Scientist: The target is an SRPBCC family protein from Pedobacter.

Target sequence: MKNQDIEITVLIKAPVTKIWNAISSVEEMKNWYFTLKDFKPVPGFKFKFWAGPDEKQYLHCCEVIDVEPLKRLSYTWRYEGFPGNSLVIWILEEQQNNHTLLILKHVDVETLKNEYPAFDPENFVAGWKSITHNLKEYAER

Starting binder: MEEFLRRVENIAKVFNVTPEEHRELMEGLAQEFMKETKSASPEEIRRLKETEEEVAEYLEKHNPALVPILREVMAIVLKHVQ

The two are predicted to dock like this:
Amino acid sequence: MKNQDIEITVLIKAPVTKIWNAISSVEEMKNWYFTLKDFKPVPGFKFKFWAGPDEKQYLHCCEVIDVEPLKRLSYTWRYEGFPGNSLVIWILEEQQNNHTLLILKHVDVETLKNEYPAFDPENFVAGWKSITHNLKEYAER
Amino acid sequence: MEEFLRRVENIAKVFNVTPEEHRELMEGLAQEFMKETKSASPEEIRRLKETEEEVAEYLEKHNPALVPILREVMAIVLKHVQ
């Protein structure tokens, strides 16, 4: 781990096309990710969503930065009313047997840290481990 | 070679890998390496072993944690070409 950046790598027993559809379609995201109102894998596309524990929800504000179909998707990640900005990067690498190596990076995540424990780095790590596991289970069905 | 080592580094980072998944990843690295090798003549086998030692020396200096993975992959490669 470099400079508190998060990197999680998972082997998913499904082809890159299936993983790409799962991470780039709002209808598929409902099954493993946050529920978004809309999503388009197009640079400049902005999306917002509420998420967090029942007692405290946080407004996530994101903008798609880079899109390389079947290979990479990235978007900024910040919170309305809170300091910091960061970048979430999904990377797909083909493996043998039509499997996929999924790499999730969350760059500059330390800039999001504030007085609330929900923004502690270990909570982001735990959340991304859970989310990437859900993607793996969803895609391998 | 640079691409091969990049893939070795990425695969070394896989989270929550099962023994079966580990074996699959090592076999995949071996197959990627063998795409660069056309035949298994005695001369070619000697060059593979020399290449392994050169890469191992490089990794010892720059990322020694990858040396065991290199050794495992090359053992698979040599088994397939012999």

All structures and binding effects here are computed by a model, not measured.

Assess whether Q31L damages predicted binding.

Colleague: It does; predicted binding suffers badly. Gln31, in the binder's second helix, rests against target Gln96. With leucine, the model cannot place the binder reliably. A purely greasy side chain may suit that polar neighbor poorly.

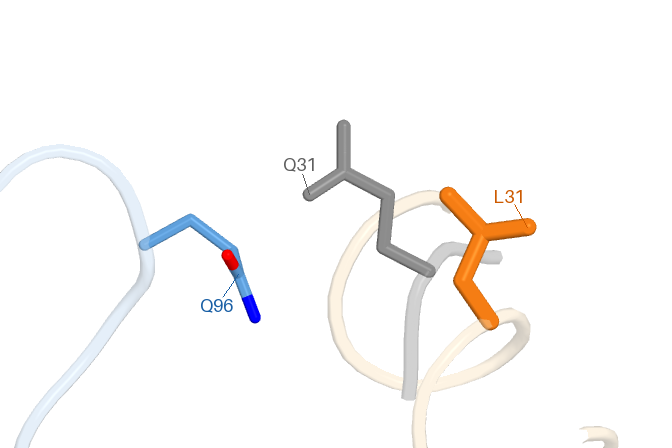
Q31L beside target Gln96, with the old side chain gray, the new one orange and target residues blue. Only one of the repeated predictions is pictured each time, with dashes for its possible hydrogen bonds; the description keeps to bonds found in a majority of the models.

Scientist: Tell me whether V14Q, F15Y and E21Q together leave binding better or worse than the running best, still the starting design.

Colleague: Much worse, as predicted. In the binder's loop, Val14 touches target Val10, while Phe15 meets target Lys129 and hydrogen-bonds backbone to backbone with target Thr9. Binder Glu21, in helix two, forms salt bridges with target Lys13 and Lys136. The variant has no dependable placement; added loop polarity or the lost charge could be responsible.

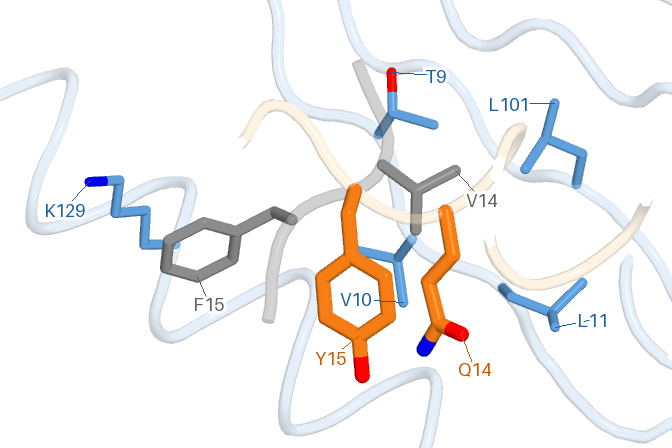
V14Q and F15Y near target Thr9, Val10 and Lys129.

Scientist: What does E32R do to the strength of the complex?

Colleague: It is predicted to weaken it greatly, leaving the docking uncertain. Binder Glu32, in helix two, has no lasting target contact, so the contacts don't explain the cost of reversing its charge.

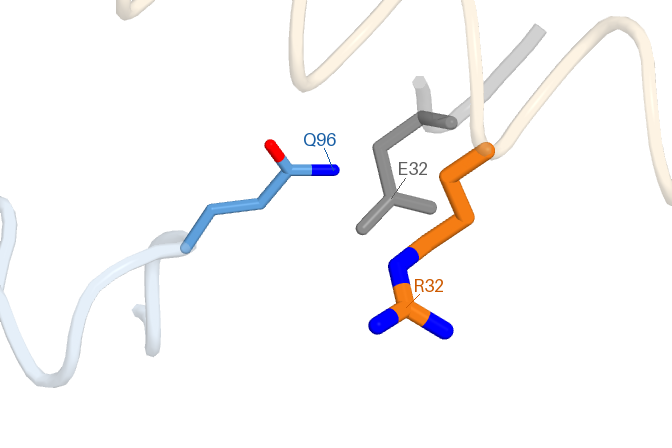
E32R near target Gln96.

Scientist: Are I11S, L25F and G28L together likely to be harmful?

Colleague: Yes, likely very harmful. Binder Ile11, in helix one, grazes target Gln95 and Leu101. In helix two, Leu25 lies against target Leu11 and Gly28 skims target Gln96. No convincing arrangement survives. Crowding in helix two is plausible, but serine could also loosen the binder's packing.

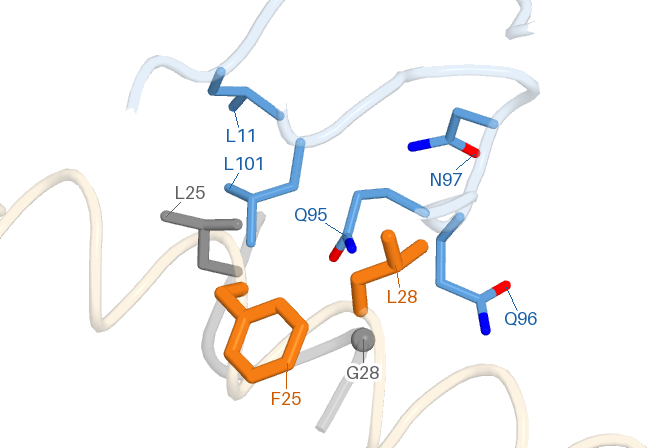
L25F and G28L overlaid on the earlier pose, near target Leu11, Gln95 and Gln96.

Scientist: What happens to affinity when E24I and Q31L are introduced?

Colleague: Predicted affinity falls, and the pose becomes unreliable. Binder Glu24, in helix two, touches and hydrogen-bonds to target His99. Isoleucine's side chain cannot make that bond, but Q31L is already unfavorable alone, so E24I's share is unclear.

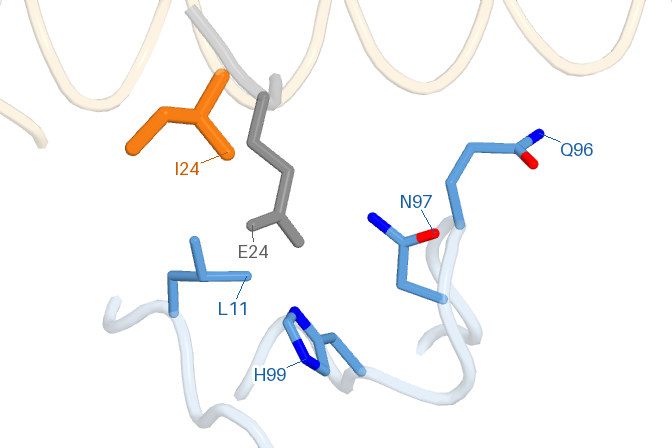
E24I overlaid on the earlier pose, near target Asn97 and His99.

Scientist: Assess whether V14T with Q31E damages binding.

Colleague: It does; modelled binding suffers, with no trustworthy docking. Threonine puts a hydroxyl where binder Val14 meets nonpolar target Val10, and glutamate puts a charge beside target Gln96. Either could be the problem.

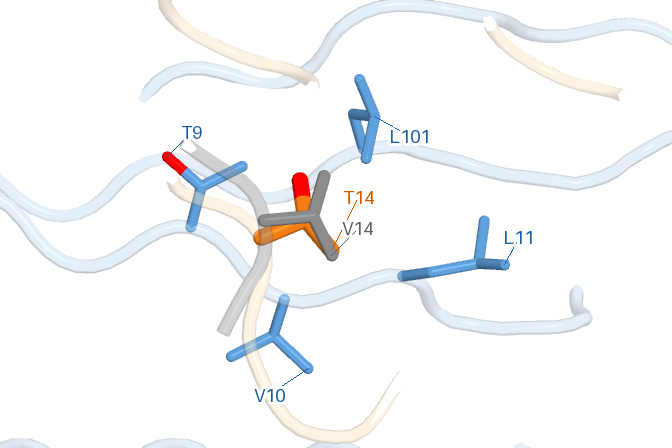
V14T near target Val10, Leu11 and Leu101.

Scientist: Tell me whether F15L leaves binding better or worse than the running best.

Colleague: Better, in the prediction, so F15L is carried forward. Leucine keeps the backbone bond to target Thr9 and the contact with target Lys129. Elsewhere, binder Arg7 gains a hydrogen bond to target Glu94's backbone, and binder Glu21 no longer sits close to the like-charged target Glu140. The smaller side chain may let the binder settle more comfortably.

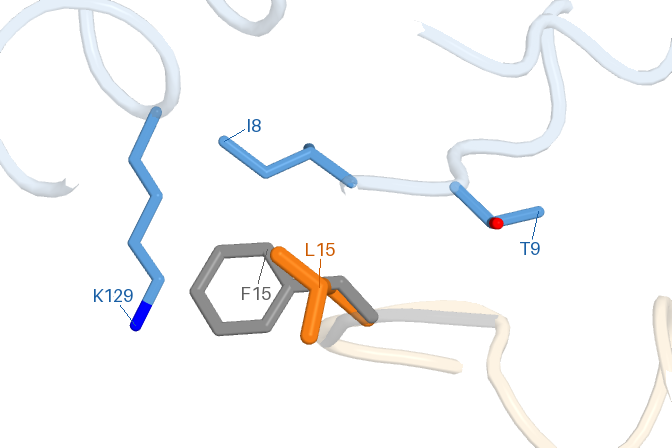
F15L near target Ile8, Thr9 and Lys129.

Scientist: What do R7N and E21Y do to the strength of the complex?

Colleague: They weaken it sharply in the model, which finds no clear placement. Binder Arg7, in helix one, pairs with target Glu93, and binder Glu21 with target Lys13 and Lys136. Neutral replacements cannot form those salt bridges, though the two losses can't be separated.

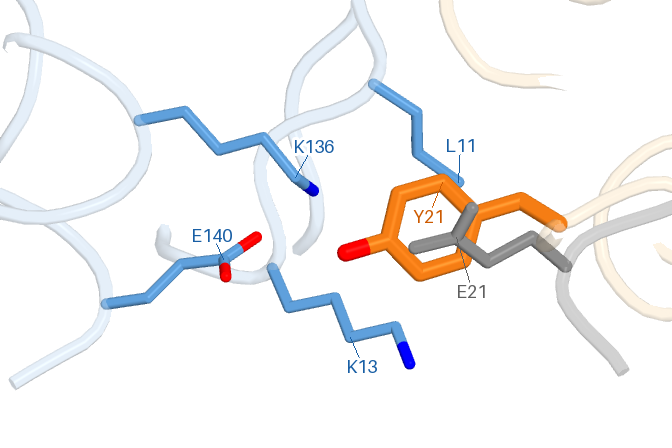
E21Y overlaid on the earlier pose, near target Lys13, Lys136 and Glu140.

Scientist: Is E21R likely to be harmful?

Colleague: Yes, likely severely so, and the docking is again doubtful. Arginine brings a positive charge toward the two target lysines that glutamate attracts. Together with the glutamine and tyrosine variants, this suggests that binder position 21 needs a negative charge.

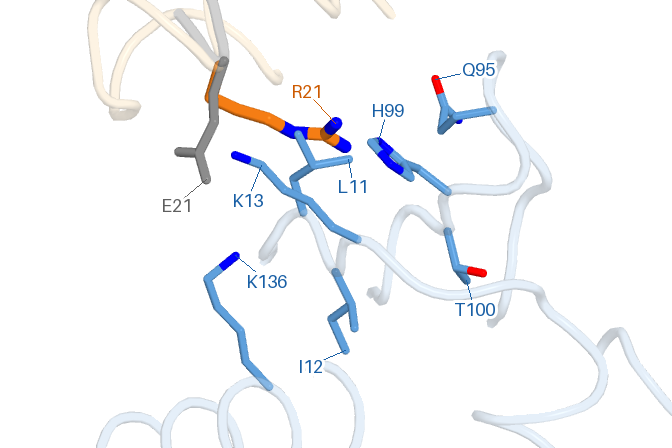
E21R overlaid on the earlier pose, near target Leu11, Lys13 and Lys136.

Scientist: What happens to affinity with H22F and P42K?

Colleague: Predicted affinity rises, and both swaps join the running best. Neither position, in helices two and three, touches the target steadily before or after. Yet binder Val14 now reaches target Leu11 and Leu101, and binder Leu25 reaches target Gln95. The Glu21 bridge to target Lys136, the Glu24 bond to target His99 and binder Lys13's packing against target Glu7 are lost. An indirect shift may be trading polar contacts for closer nonpolar packing.

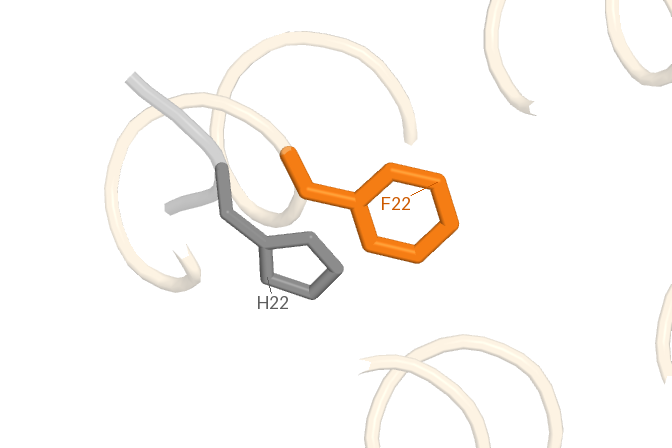
H22F, with no target residue close enough to draw.

Scientist: Assess whether G28Y damages binding.

Colleague: It does; predicted binding suffers heavily. Binder Gly28 only brushes target Gln96, whereas tyrosine presses against target Gln95 and Gln96. Meanwhile binder Val14 loses target Leu101, so the ring may prop the surfaces apart. A new contact can cost a more useful one.

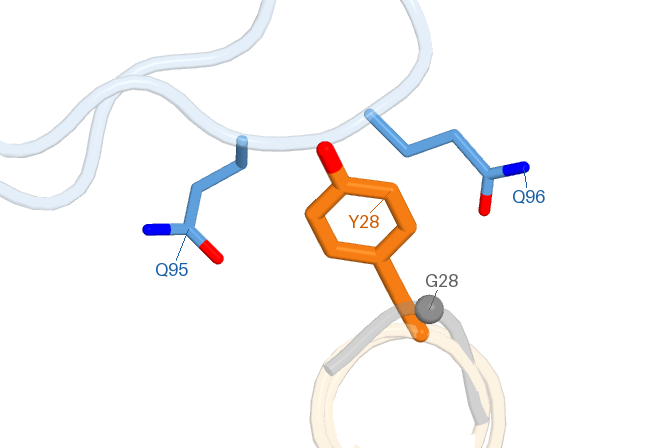
G28Y beside target Gln95 and Gln96.

Scientist: Tell me whether V14A, L25Y and Q31M leave binding better or worse than the running best.

Colleague: Far worse, by prediction. Binder Val14 touches target Thr9, Val10, Leu11 and Leu101; alanine keeps only Thr9. Tyrosine retains Leu25's contacts, adding target Gln96 and a hydrogen bond to target His99, while binder Glu24 bonds to target Asn97. Methionine loses Gln31's faint touch on target Gln96. The lost nonpolar packing may outweigh the new bonds, though no swap is isolated.

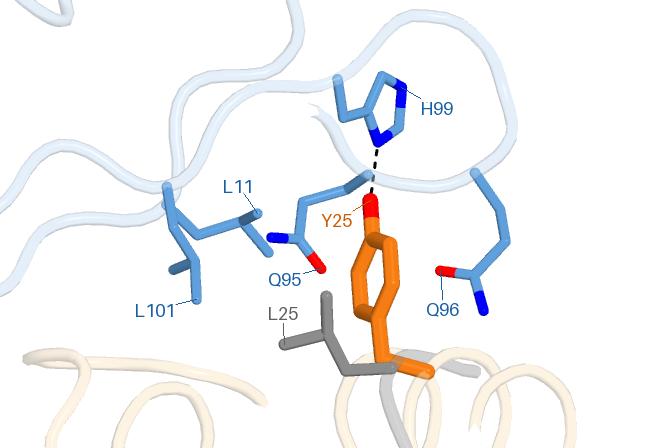
L25Y near target Leu11, Gln95, Gln96 and His99.

Scientist: What does R6P do to the strength of the complex?

Colleague: It weakens the modelled complex. Binder Arg6 forms a salt bridge with target Glu93, while proline makes no stable target contact. Lacking a backbone amide hydrogen, proline may also disturb helix one.

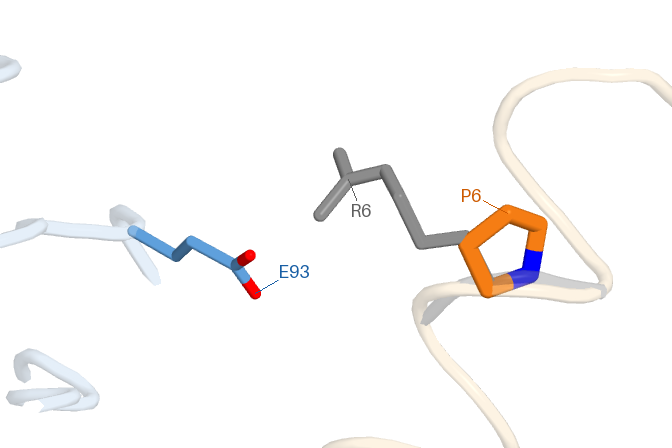
R6P near target Glu93.

Scientist: Is E24K likely to be harmful?

Colleague: Yes, likely very harmful, with no reliable pose. Binder Glu24 has no persistent target contact in the running best, so contacts offer no explanation for this charge reversal's effect.

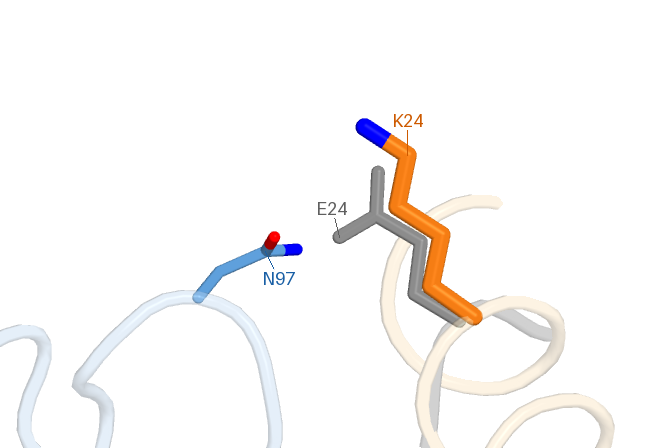
E24K overlaid on the earlier pose, near target Asn97.

Scientist: What happens to affinity when L25F is introduced alone?

Colleague: Predicted affinity falls steeply, and the binder's placement becomes uncertain. Binder Leu25 fits against target Leu11 and Gln95. Phenylalanine is also hydrophobic, so shape is the likelier issue, consistent with both earlier variants that put a ring here.

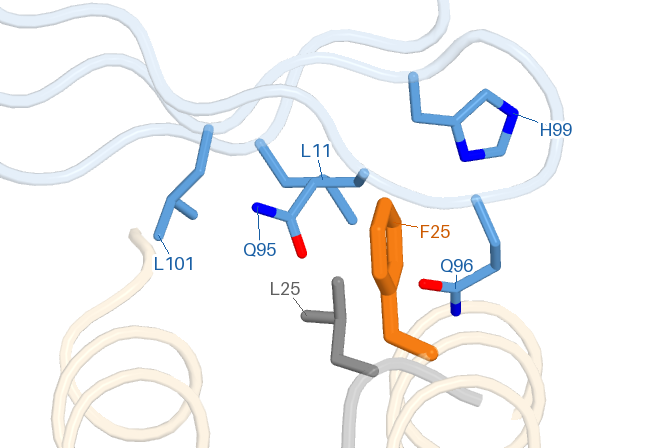
L25F near target Leu11, Gln95 and Leu101.

Scientist: Assess whether R6K with E32N damages binding.

Colleague: It does; computed binding suffers greatly. Lysine keeps binder Arg6's charge but loses the bridge to target Glu93 and lies near the positive target Lys105. Asparagine drops binder Glu32's slight contact with target Gln96, and binder Val14 loses target Leu101. Arginine's reach and broad charged tip may matter, though E32N could contribute.

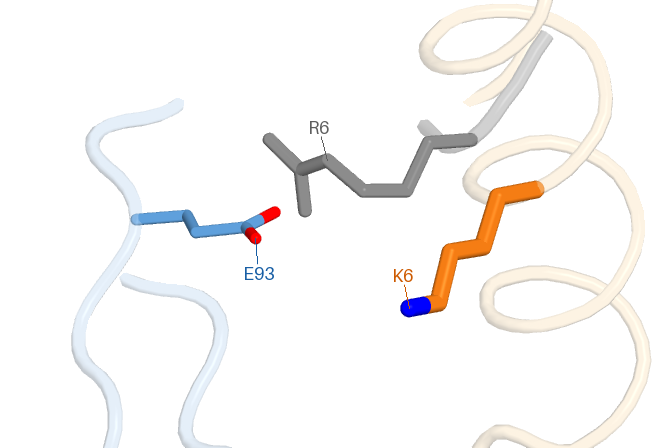
R6K near target Glu93.

Scientist: Tell me whether E3D, L5K and K61E leave binding better or worse than the running best.

Colleague: Better, as modelled, so all three are kept. Binder positions 3 and 5 lie in helix one and 61 in helix three. None contacts the target consistently before or after, so the contacts don't account for the gain.

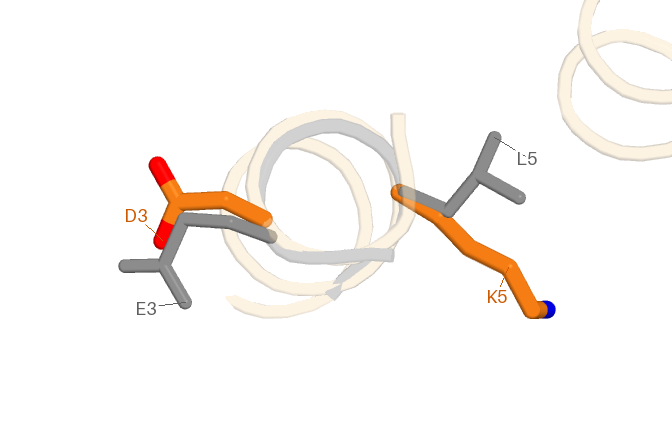
E3D and L5K, with no target residue close enough to draw.

Scientist: Which design is best overall?

Colleague: That last variant, carrying E3D, L5K, F15L, H22F, P42K and K61E. It is predicted to bind far better than the start, with a confidently modelled interface.

Final binder: MEDFKRRVENIAKVLNVTPEEFRELMEGLAQEFMKETKSASKEEIRRLKETEEEVAEYLEEHNPALVPILREVMAIVLKHVQ

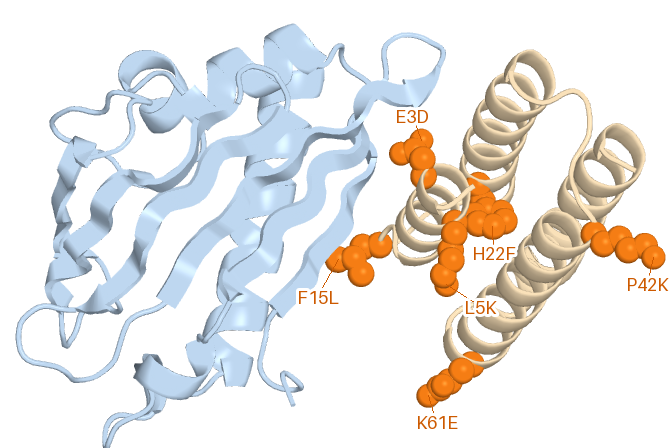
The final complex, with the target pale blue, the binder pale orange and changed side chains as orange spheres.

Scientist: What does this target want from a binder?

Colleague: The predictions favor compact aliphatic side chains against its strands. Binder Val14 covers target Val10, Leu11 and Leu101, and binder Leu25 meets target Leu11, Gln95 and Leu101. Binder Leu15 touches target Lys129 and bonds through its backbone to target Thr9.

Around these, they favor matched charges: binder Arg6 with target Glu93, and binder Glu21 with target Lys13. Binder Lys13 also pairs with target Glu7, and binder Asn10 hydrogen-bonds to target Glu93 and touches target Ile103, though neither binder residue is varied.

In the binder, they argue against rings at 25 or 28, proline at 6, leucine at 31 and positive charges at 21, 24 or 32. Variants with a smaller or more polar residue at 14 also fare worse, always alongside other swaps. Positions away from the interface deserve attention too, since most of the retained swaps sit there.